# Mutating an antibody Fv against vitellogenin-1

The starting design was an antibody Fv, made of VH and VL chains, that had no reliably predicted position on its target, a sequence from Caenorhabditis elegans vitellogenin-1 (vit-1).

Target sequence: SVCKVQKNQIRTFDDVLYNTPLTTCYSLIAKDCSEEPTFAVLSKKTEKNSEEMIIKVIRGEQEIVAQLQNEEIRVKVDGKKILSEDYSAHQIERLGESDIVIELPEGEVRFDGYTIKTQLPSYSRKNQLCGLCGNNDDESTNEFYTSDNTETKDIEEFHRSYLLKNEECE

Starting design: VH: EVQLVQSGAEVKKPGSSVKVSCKASGGIFSTYAISWVRQAPGQGLEWMGVIIPIFGKANYAQKFQGRVTITADESTSTAYMELSSLRSEDTAVYYCARGPSYRTTFDYWGQGTLVTVSS VL: NFMLTQPHSVSESPGKTVTISCTRSSGSIASNFVQWYQQRPGSAPTTVIYEDYQRPSGVPDRFSGSIDSSSNSASLTISGLKTEDEADYYCQSYDSSNHYWVFGGGTKLTVL

Predicted complex (target, then binder):
């Protein structure tokens, strides 16, 4: 299953397509919501009217932040910039100047500054995922569960429940 | 500006419990690591445990396993530390501190909360 | 599990230089970054050195950190001592094997 975030749209793990204009606040894209969480994927826009994103991946004890800078992906691990020759030590693969893959426990996240693709095995963690990418339950009719696990048909309520607002973003 | 503001001083009897709060402002509360560190009078710093709020699960120092519970409320940007079965040697100032992950330096500290355990 | 050992106290006159040691009991001091915190009486700790030898913004360059693999220790050096440097100093490092932070016992610096 693949969840794709691009151009203010999300295609969920359950193949539901909807518009969700991300903001300069981080939103939760996908998270392991089991009793033993292993990863979270978050994203925000670099600027209010940009399609360019910043991705944050929390993987176990590590924080990985990536964004384009001067047409090249810049990666920080635990707040420290790392060079591309060190990517493999952090389970990150560089596919091109602006394209990386970040390994997850049972999948991967591919990012190029404009598109986020979160890929998991087809039935991995069924009903144990949460976020804007949905729960991966293979049903398109009950696709929107808020962060408090309440089903909604209101896309704005759904999106708002995964938005991490603070004083420095909108 | 990042700030961590803790709840006020408490006086407790042995055998009871205490819950100290740590409200964060500035930055992204849900993705930072929030640690708790205590300091008994005249003694050094002792790490108690840590939580990353978005995961909701804490890790604890072995000494405190079973007596401490660290939680976080993302909606109020507040972390909590609850210590049970209090003893006189738990009298200390309790600090919250944060960093970008479990393995990074603490870049901001709360002001501290004095907990006094006396009969 | 490792311990970080610091001298209990050090003292020196204004204008002079002191070095505070932090010795790791097992495993290599170089395996994980070392931080140094300053704590004045009645105050929360503040970072004066992180990642072995980096200074946060606002910390004077007379504070420096170093690592000596042969003695398995880290050091905080404060040159040009001022009375305002009188405080407790703690080293700290991460135990990757056991997933927790270790603090040194602390050193009281007196500026006479």
């Amino acid at each position: 299953s693949v969840c794709k975030v691009q151009k203010n749209q999300i295609r969920t793990f359950d193949d539901v397509l909807y518009n969700t204009p991300l903001t300069t606040c981080y939103s939760l894209i996908a998270k392991d919501c089991s009793e033993e969480p292993t990863f979270a994927v978050l994203s925000k826009k670099t600027e209010k009217n940009s399609e360019e994103m910043i991705i944050k991946v929390i993987r176990g004890e590590q924080e990985i932040v990536a964004q384009l800078q001067n047409e090249e992906i810049r990666v920080k691990v635990d707040g420290k910039k790392i060079l591309s020759e060190d990517y493999s030590a952090h389970q990150i693969e560089r596919l091109g100047e602006s394209d990386i893959v970040i390994e997850l426990p049972e999948g991967e996240v591919r990012f190029d500054g404009y598109t986020i693709k979160t890929q998991l095995p087809s039935y991995s963690r069924k009903n144990q995922l949460c976020g804007l990418c949905g729960n991966n339950d293979d049903e398109s009719t009950n696709e929107f569960y808020t962060s408090d696990n309440t089903e909604t048909k209101d896309i704005e309520e759904f999106h708002r429940s995964y938005l991490l607002k603070n004083e420095e973003c909108e | 500006e990042v700030q961590l503001v803790q709840s006020g001083a408490e006086v407790k009897k042995p055998g009871s419990s205490v819950k100290v709060s740590c409200k964060a402002s500035g930055g992204i509360f849900s993705t930072y690591a929030i640690s708790w560190v205590r300091q008994a009078p005249g003694q050094g710093l002792e790490w108690m445990g840590v939580i990353i709020p978005i995961f909701g699960k804490a890790n604890y120092a072995q000494k405190f396993q079973g007596r401490v519970t660290i939680t976080a409320d993302e909606s109020t940007s507040t972390a909590y530390m609850e210590l049970s079965s209090l003893r006189s040697e738990d009298t200390a100032v309790y600090y919250c501190a944060r960093g970008p992950s479990y393995r990074t330096t603490f870049d901001y500290w709360g002001q501290g909360t004095l907990v006094t355990v006396s009969s | 599990n490792f311990m970080l050992t610091q001298p209990h106290s050090v003292s020196e006159s204004p204008g002079k230089t002191v070095t505070i040691s932090c010795t790791r009991s097992s495993g290599s001091i170089a395996s994980n970054f070392v931080q140094w915190y300053q704590q004045r009486p009645g105050s929360a700790p503040t970072t004066v050195i992180y990642e072995d030898y980096q200074r946060p913004s606002g910390v004077p360059d007379r504070f420096s950190g170093s690592i000596d693999s042969s003695s398995n220790s880290a050091s905080l050096t404060i040159s040009g001592l001022k009375t305002e440097d009188e405080a407790d100093y703690y080293c700290q490092s991460y135990d990757s094997s056991n997933h927790y932070w270790v603090f040194g016992g602390g050193t009281k610096l007196t500026v006479l």

All structures and effects described here were predicted by computation, and none was verified by experiment. Residues are numbered sequentially along each chain, not by an antibody scheme. Each candidate was compared with the parent sequence, meaning the best design up to that point.

1. The first candidate placed threonine at VH Ile28 and isoleucine at VH Ala33, both in CDR-H1, and asparagine at VH Ser101 in CDR-H3. The original residues had no assignable contacts. The complex was predicted to be no more stable, and its arrangement stayed uncertain.

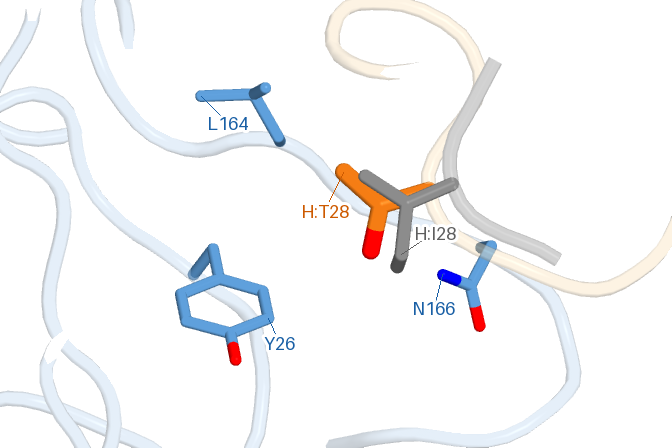
Threonine in place of VH Ile28 near target Tyr26, Leu164 and Asn166, with the old side chain gray, the new one orange and target residues blue. Each close-up shows one of several predicted models, with close polar atoms joined by dashes; the text follows the consensus of the predictions, so the two can differ.

2. Threonine in place of VH Ile28 was next combined with aspartate in place of VH Thr31 and, in CDR-H2, lysine in place of VH Asn59, all sites without known partners. Predicted stability stayed equally poor, and the added charges did not settle the Fv anywhere.

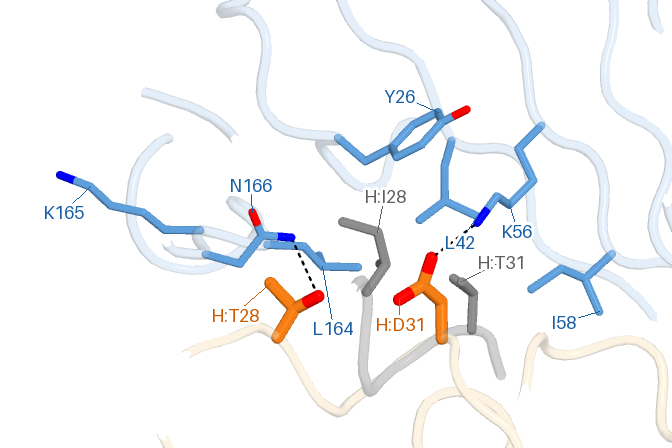
Aspartate at VH 31 and threonine at VH 28, with target residues including Leu42, Lys56, Ile58 and Leu164.

3. Within the still unplaced CDR-H1, threonine went in place of VH Ile28, arginine in place of VH Ser30 and asparagine in place of VH Thr31. These mutations were predicted neither to stabilize nor to destabilize the complex. No dependable interface emerged, and the starting design remained the parent sequence.

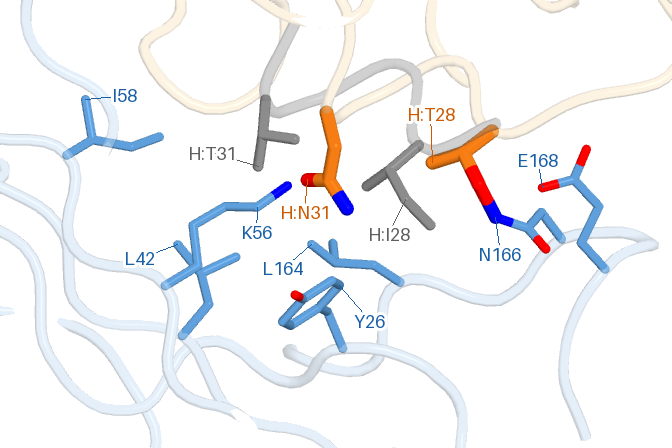
Asparagine at VH 31 and threonine at VH 28, with target residues including Tyr26, Lys56, Ile58 and Leu164.

4. This candidate had threonine in place of VH Ile28, valine in place of VH Ala33 and asparagine in place of VH Ser101, again with no earlier contacts to go on. It was predicted to stabilize the complex greatly and became the parent sequence. VH Thr28 now lay against target Leu164, and VH Asn101 against target Asp78. Only valine instead of isoleucine separated it from candidate 1, yet VH Val33 made no lasting target contact. Side-chain size there may have mattered indirectly, by shaping the neighboring loops.

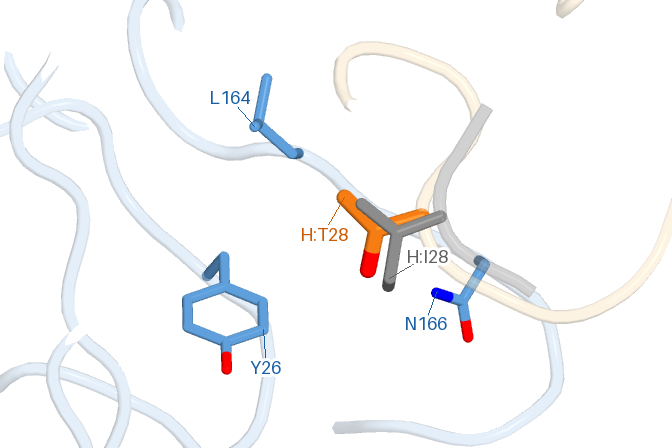
Threonine in place of VH Ile28, with target Tyr26, Leu164 and Asn166.

5. Lysine was put in place of VH Gly26, which grazed target Glu168, and serine in place of VH Gly27, whose backbone hydrogen-bonded to target Asn166. A large destabilization was predicted, and the Fv lost its defined position. Glycine permits backbone angles that other residues resist, and the loop may have needed that freedom, more plausibly at VH 26, since VH 27 accepted side chains in other candidates.

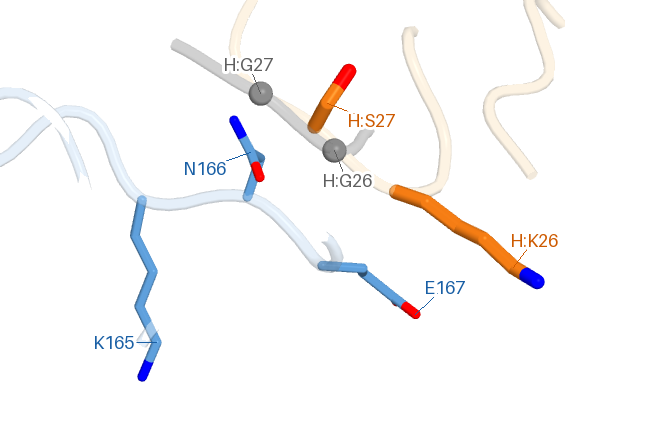
Lysine at VH 26 and serine at VH 27 near target Lys165, Asn166 and Glu167, with the old binder overlaid on the new pose.

6. Tyrosine in place of VH Thr105 in CDR-H3 accompanied two CDR-L1 mutations, aspartate in place of VL Asn32 and tyrosine in place of VL Phe33. Of the old residues, only the phenylalanine reached the target, brushing its Lys80. The set was predicted to destabilize the complex severely, leaving no trustworthy contacts to explain why.

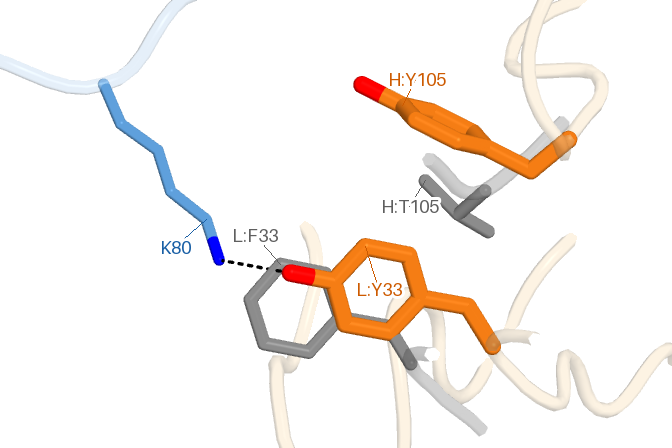
Tyrosines in place of VL Phe33 and VH Thr105, with target Lys80.

7. VH Thr31 sat against target Leu42, Lys56 and Ile58, hydrogen-bonding to the lysine. Tyrosine took its place, while alanine returned in place of VH Val33 and glycine replaced VH Asn101, the partner of target Asp78. The predicted complex was far less stable and had no clear geometry. Undoing much of candidate 4 could account for this, as could crowding by the new ring.

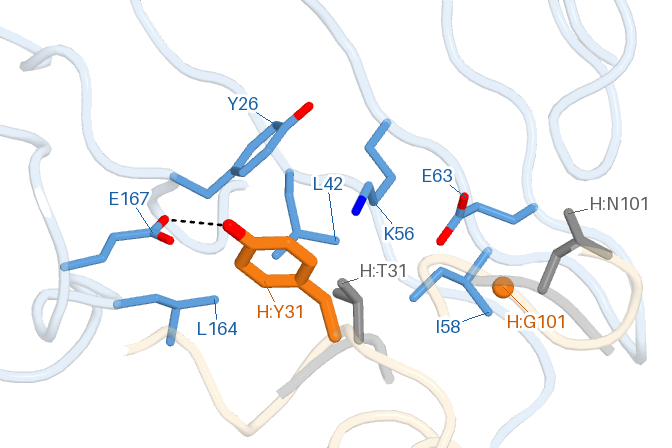
Tyrosine at VH 31 and glycine at VH 101, with target residues including Leu42, Lys56, Ile58 and Glu63.

8. The sole mutation was arginine in place of VH Ser30, which lightly touched target Leu164. It was predicted to destabilize the complex strongly, and the Fv could no longer be placed reliably. A long, positive side chain probably fitted poorly beside that hydrophobic leucine.

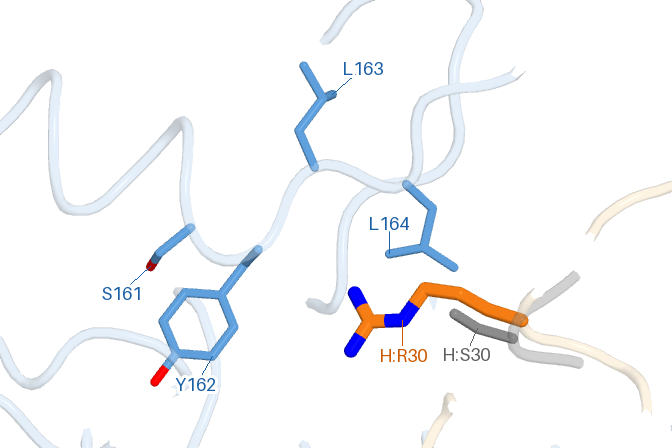
Arginine in place of VH Ser30, with target Ser161, Tyr162, Leu163 and Leu164.

9. Aspartate in place of VL Asn32, which had no steady partner, and tyrosine in place of VL Phe33, at the edge of target Lys80, were now tried by themselves. The pair was predicted to stabilize the complex and was carried forward. Contacts were essentially unchanged and did not explain the gain. Candidate 6 differed only by tyrosine at VH 105, which implicated that residue in its loss, perhaps because the ring distorted CDR-H3.

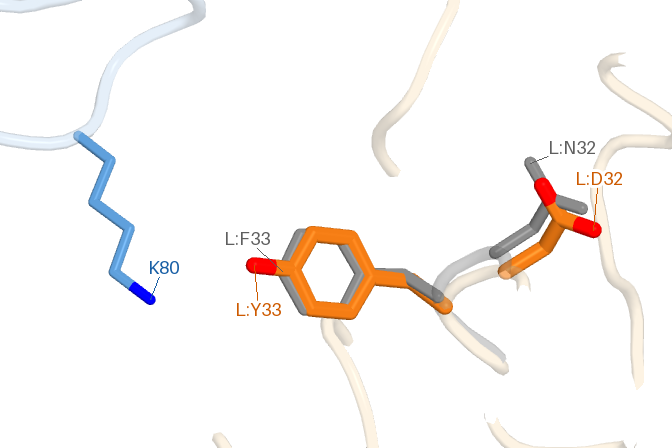
Aspartate at VL 32 and tyrosine at VL 33, with target Lys80.

10. Lysine went in place of VH Gly27, whose backbone bonded to target Asn166, and arginine in place of VH Ile52, which skimmed target Gly60. Serine replaced VH Gly99 and alanine replaced VH Thr105, neither a regular contact site. Together they were predicted to stabilize the complex, giving a new parent sequence. VH Lys27 rested on target Leu164 and formed a main-chain hydrogen bond with target Lys165. In CDR-H2, VH Arg52 met target Ile58, and VH Ile54 gained packing against target Lys31 and Ala40. Closer packing on these target strands may have outweighed the loss of backbone bonds to target Glu167 and Glu168, although no single mutation could be credited.

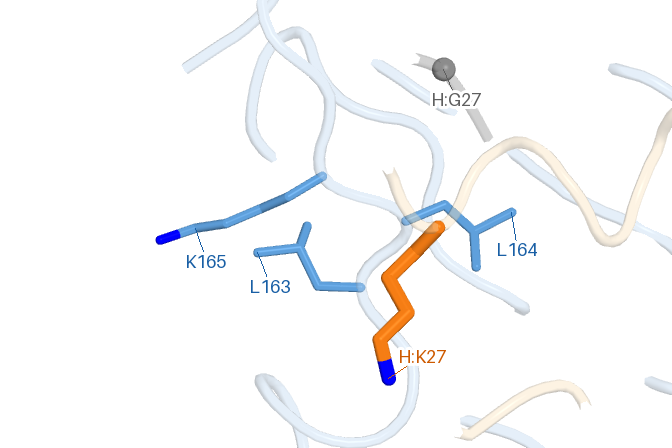
Lysine in place of VH Gly27 near target Leu163, Leu164 and Lys165, with the old binder overlaid on the new pose.

11. Glutamate was introduced in place of both VH Pro100, which just reached target Glu63, and VL Gln54, a CDR-L2 residue without a steady contact. The prediction was a destabilized complex. VH Glu100 stayed marginally in touch with target Glu63, and VH Lys57 lost its salt bridge to target Glu36. Charge repulsion or the loss of proline's rigidity may have contributed.

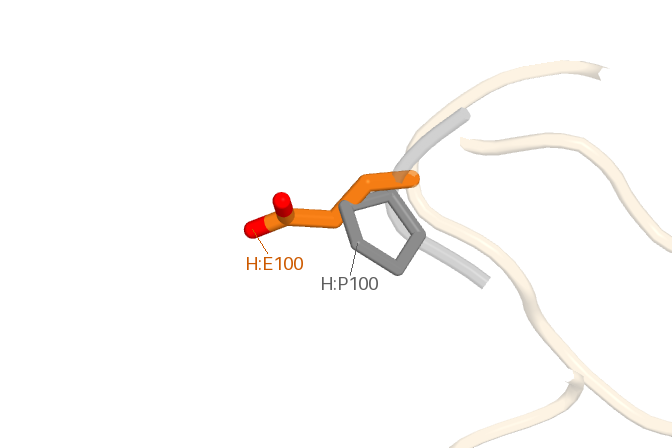
Glutamate in place of VH Pro100, with no target residue near enough to draw.

12. Arginine was tried in place of VH Pro100, beside target Glu63, with glycine in place of VH Lys27, which contacted target Leu164 and Lys165. This combination was predicted to destabilize the complex. VH Arg100 formed a salt bridge with target Glu63 and leaned on target Asp78, but VH Asn101 lost its hydrogen bond to that aspartate's backbone, and VH Glu74 its salt bridge to target Lys31. The new charge pair apparently did not repay the losses elsewhere.

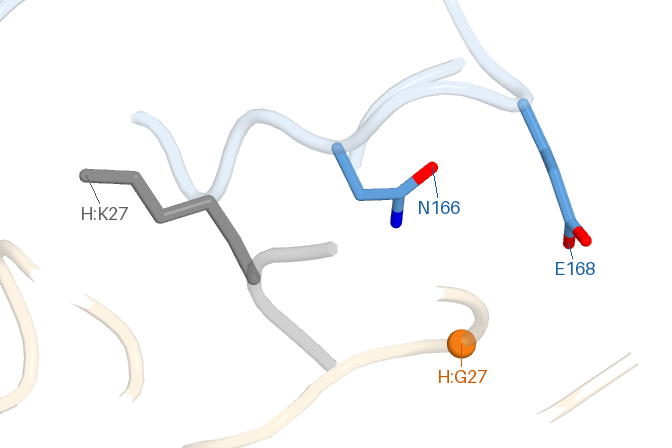
Glycine in place of VH Lys27 near target Asn166 and Glu168, with the old binder overlaid on the new pose.

13. Aspartate replaced VH Lys27, next to target Leu164 and Lys165; histidine replaced VH Lys57, salt-bridged to target Glu36; and lysine replaced VH Pro100, near target Glu63. Predicted stability hardly moved, so the parent sequence was retained. The new residues only grazed target Asn166, Pro37 and Glu63, respectively. These thinner contacts did not explain the tolerance, but suggested that the bridge to target Glu36 was dispensable.

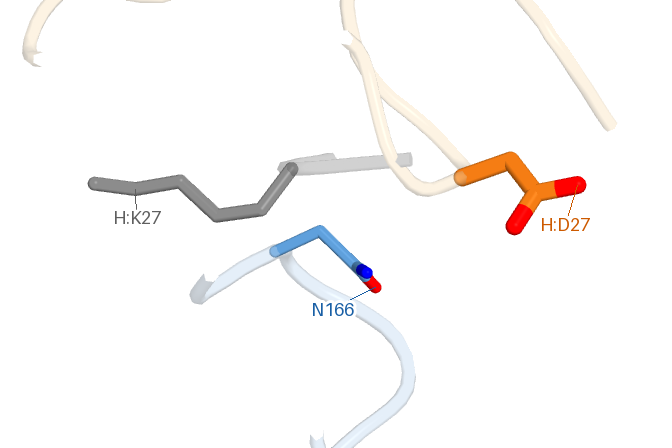
Aspartate in place of VH Lys27 near target Asn166, with the old binder overlaid on the new pose.

14. Glycine in place of VH Lys27 was joined by isoleucine in place of VH Thr31, then lying on target Leu42 and Ile58, and arginine in place of VH Lys57, the partner of target Glu36. The complex was predicted to be about as stable as before, and nothing was adopted. VH Ile31 lay against target Lys56 and Ile58, while VH Arg57 preserved the salt bridge. Keeping a branched shape at one site and a positive charge at the other probably softened the change.

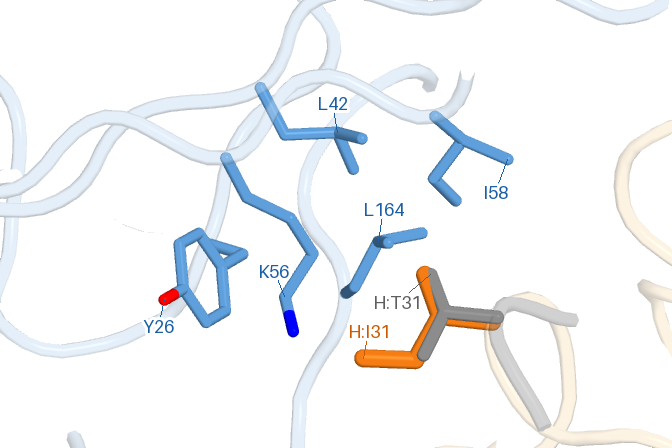
Isoleucine in place of VH Thr31, with target Tyr26, Leu42, Lys56, Ile58 and Leu164.

15. Another candidate paired glycine in place of VH Lys27, beside target Leu164 and Lys165, with tyrosine in place of VL Ser96, a CDR-L3 residue lacking a regular partner. Little change in stability was predicted, and the parent sequence stood. VL Tyr96 found no partner either. The VH Gly27 backbone bonded to target Asn166, and backbone bonds to target Glu167 and Glu168 returned, so CDR-H1 seemed to have comparable ways of holding this loop.

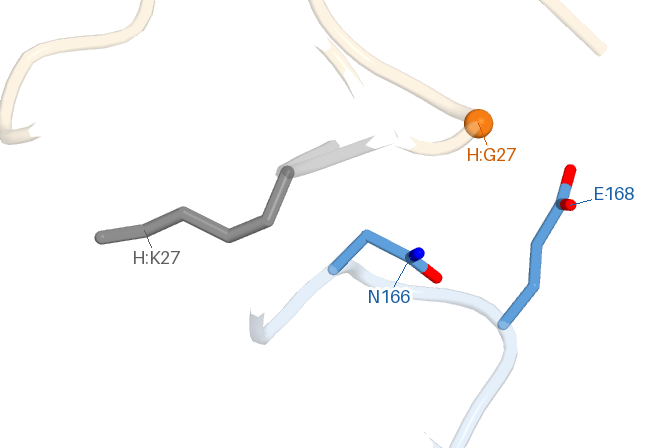
Glycine at VH 27 near target Asn166 and Glu168, with the old binder overlaid on the new pose.

16. Tyrosine was put in place of VH Thr28, which rested against target Leu164 and Asn166. This single mutation was predicted to stabilize the complex and entered the parent sequence. VH Tyr28 kept that packing, extended it to target Tyr26, and hydrogen-bonded to target Asn166 and the backbone of target Tyr26. It also took over the main-chain bond with target Lys165 from VH Lys27, which now formed a salt bridge with target Glu168. The large ring with its polar tip likely helped by spanning two target loops.

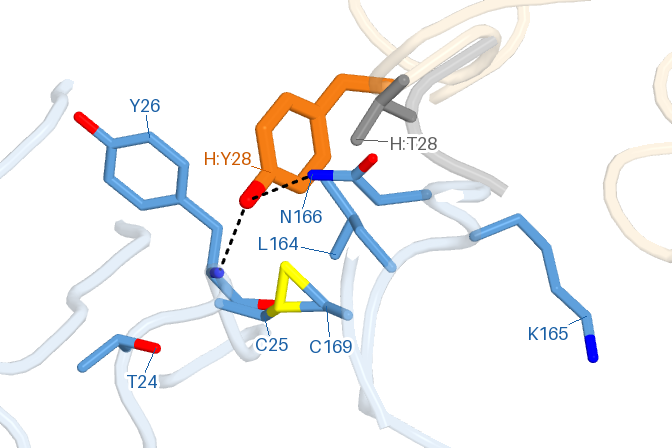
Tyrosine in place of VH Thr28, with target residues including Tyr26, Leu164, Lys165 and Asn166.

17. Threonine was put in place of VH Phe55, a CDR-H2 residue nestled against target Pro37, Phe39 and Ile58. The mutation was predicted to destabilize the complex greatly, and no reliable placement remained. Small, polar threonine presumably could not cover this hydrophobic patch as the aromatic ring had.

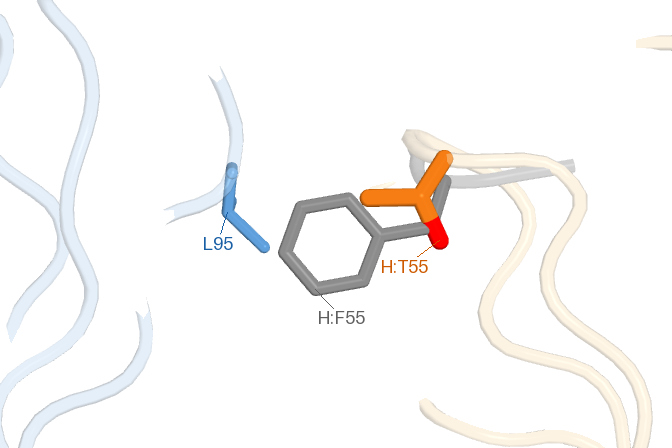
Threonine in place of VH Phe55 near target Leu95, with the old binder overlaid on the new pose.

18. Glycine replaced VH Lys27, then in contact with target Asn166 and Glu168; aspartate replaced VH Ser30, which lay on target Leu164; and arginine replaced the unpartnered VL Ser96. A slight destabilization was predicted. VH Asp30 kept the leucine contact and VL Arg96 gained none. The salt bridge to target Glu168 disappeared, as did the main-chain bond between VH Tyr28 and target Lys165, which may explain the small cost.

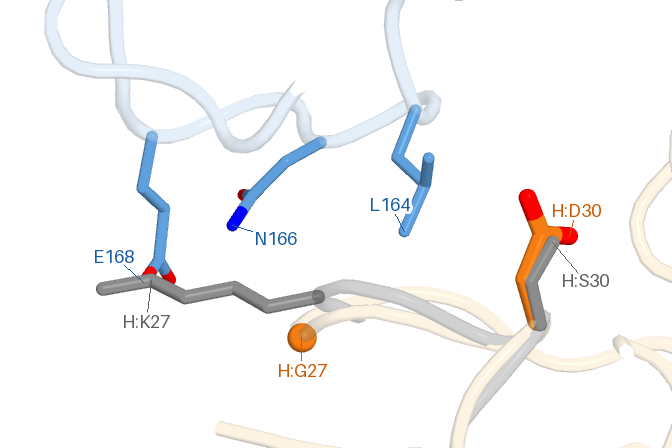
Glycine at VH 27 and aspartate at VH 30, with target Leu164, Asn166 and Glu168.

19. Glutamate went in place of VH Pro100, proline in place of VH Ala105 and leucine in place of VL Asn98, none of which consistently touched the target. These mutations were predicted to destabilize the complex. VH Glu100 came close to the like-charged target Glu63. Although VH Arg52 gained a salt bridge to that target residue, packing against target Glu36, Ala40 and Asp78 was partly lost. Repulsion was a plausible cause, as was reshaping of CDR-H3 by the relocated proline.

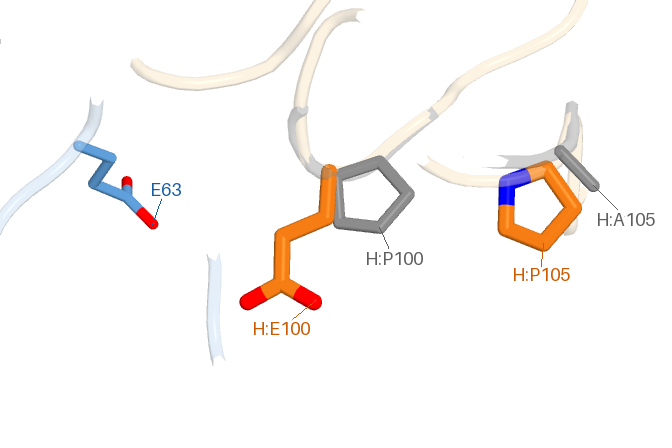
Glutamate at VH 100 and proline at VH 105, with target Glu63.

The best design overall was candidate 16, predicted to form a far more stable complex than the starting design. It carried Lys27, Tyr28, Val33, Arg52, Ser99, Asn101 and Ala105 in VH, with Asp32 and Tyr33 in VL.

Final design: VH: EVQLVQSGAEVKKPGSSVKVSCKASGKYFSTYVISWVRQAPGQGLEWMGVIRPIFGKANYAQKFQGRVTITADESTSTAYMELSSLRSEDTAVYYCARSPNYRTAFDYWGQGTLVTVSS VL: NFMLTQPHSVSESPGKTVTISCTRSSGSIASDYVQWYQQRPGSAPTTVIYEDYQRPSGVPDRFSGSIDSSSNSASLTISGLKTEDEADYYCQSYDSSNHYWVFGGGTKLTVL

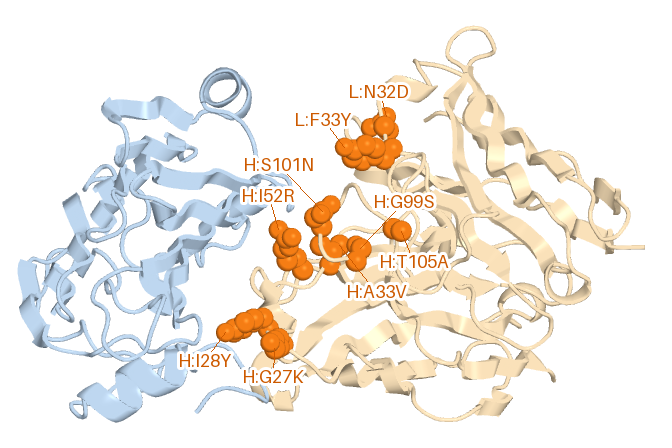
The whole final complex, with the target pale blue, the binder pale orange and side chains that differ from the start as orange spheres.

The predictions favored a hydrophobic center with polar contacts around it. In the center, aromatic VH Phe55 covered target Pro37, Phe39 and Ile58, aliphatic VH Ile54 met target Ala40, Leu42 and Ile58, and VH Thr31 and Arg52 also leaned on target Ile58. In CDR-H1 they favored tyrosine at VH 28, linking target Tyr26 to the loop from target Leu164 to Asn166, supported by main-chain hydrogen bonds.

Around this center, VH Asn101 bonded to the backbone of target Asp78. VH Tyr102, VL Tyr94 and VL His99 gathered around target Glu61, while VL Tyr33 and acidic VL Glu51 met target Lys80. Lysines at VH 27 and 57 complemented target Glu168 and Glu36, though both positions tolerated alternatives.

The predictions disfavored a small polar residue at VH 55, arginine at VH 30, tyrosine at VH 105 and isoleucine instead of valine at VH 33. With less certainty, because other mutations came along, they also favored keeping glycine at VH 26 and a compact branched residue at VH 31, and avoiding glutamate at VH 100 beside target Glu63.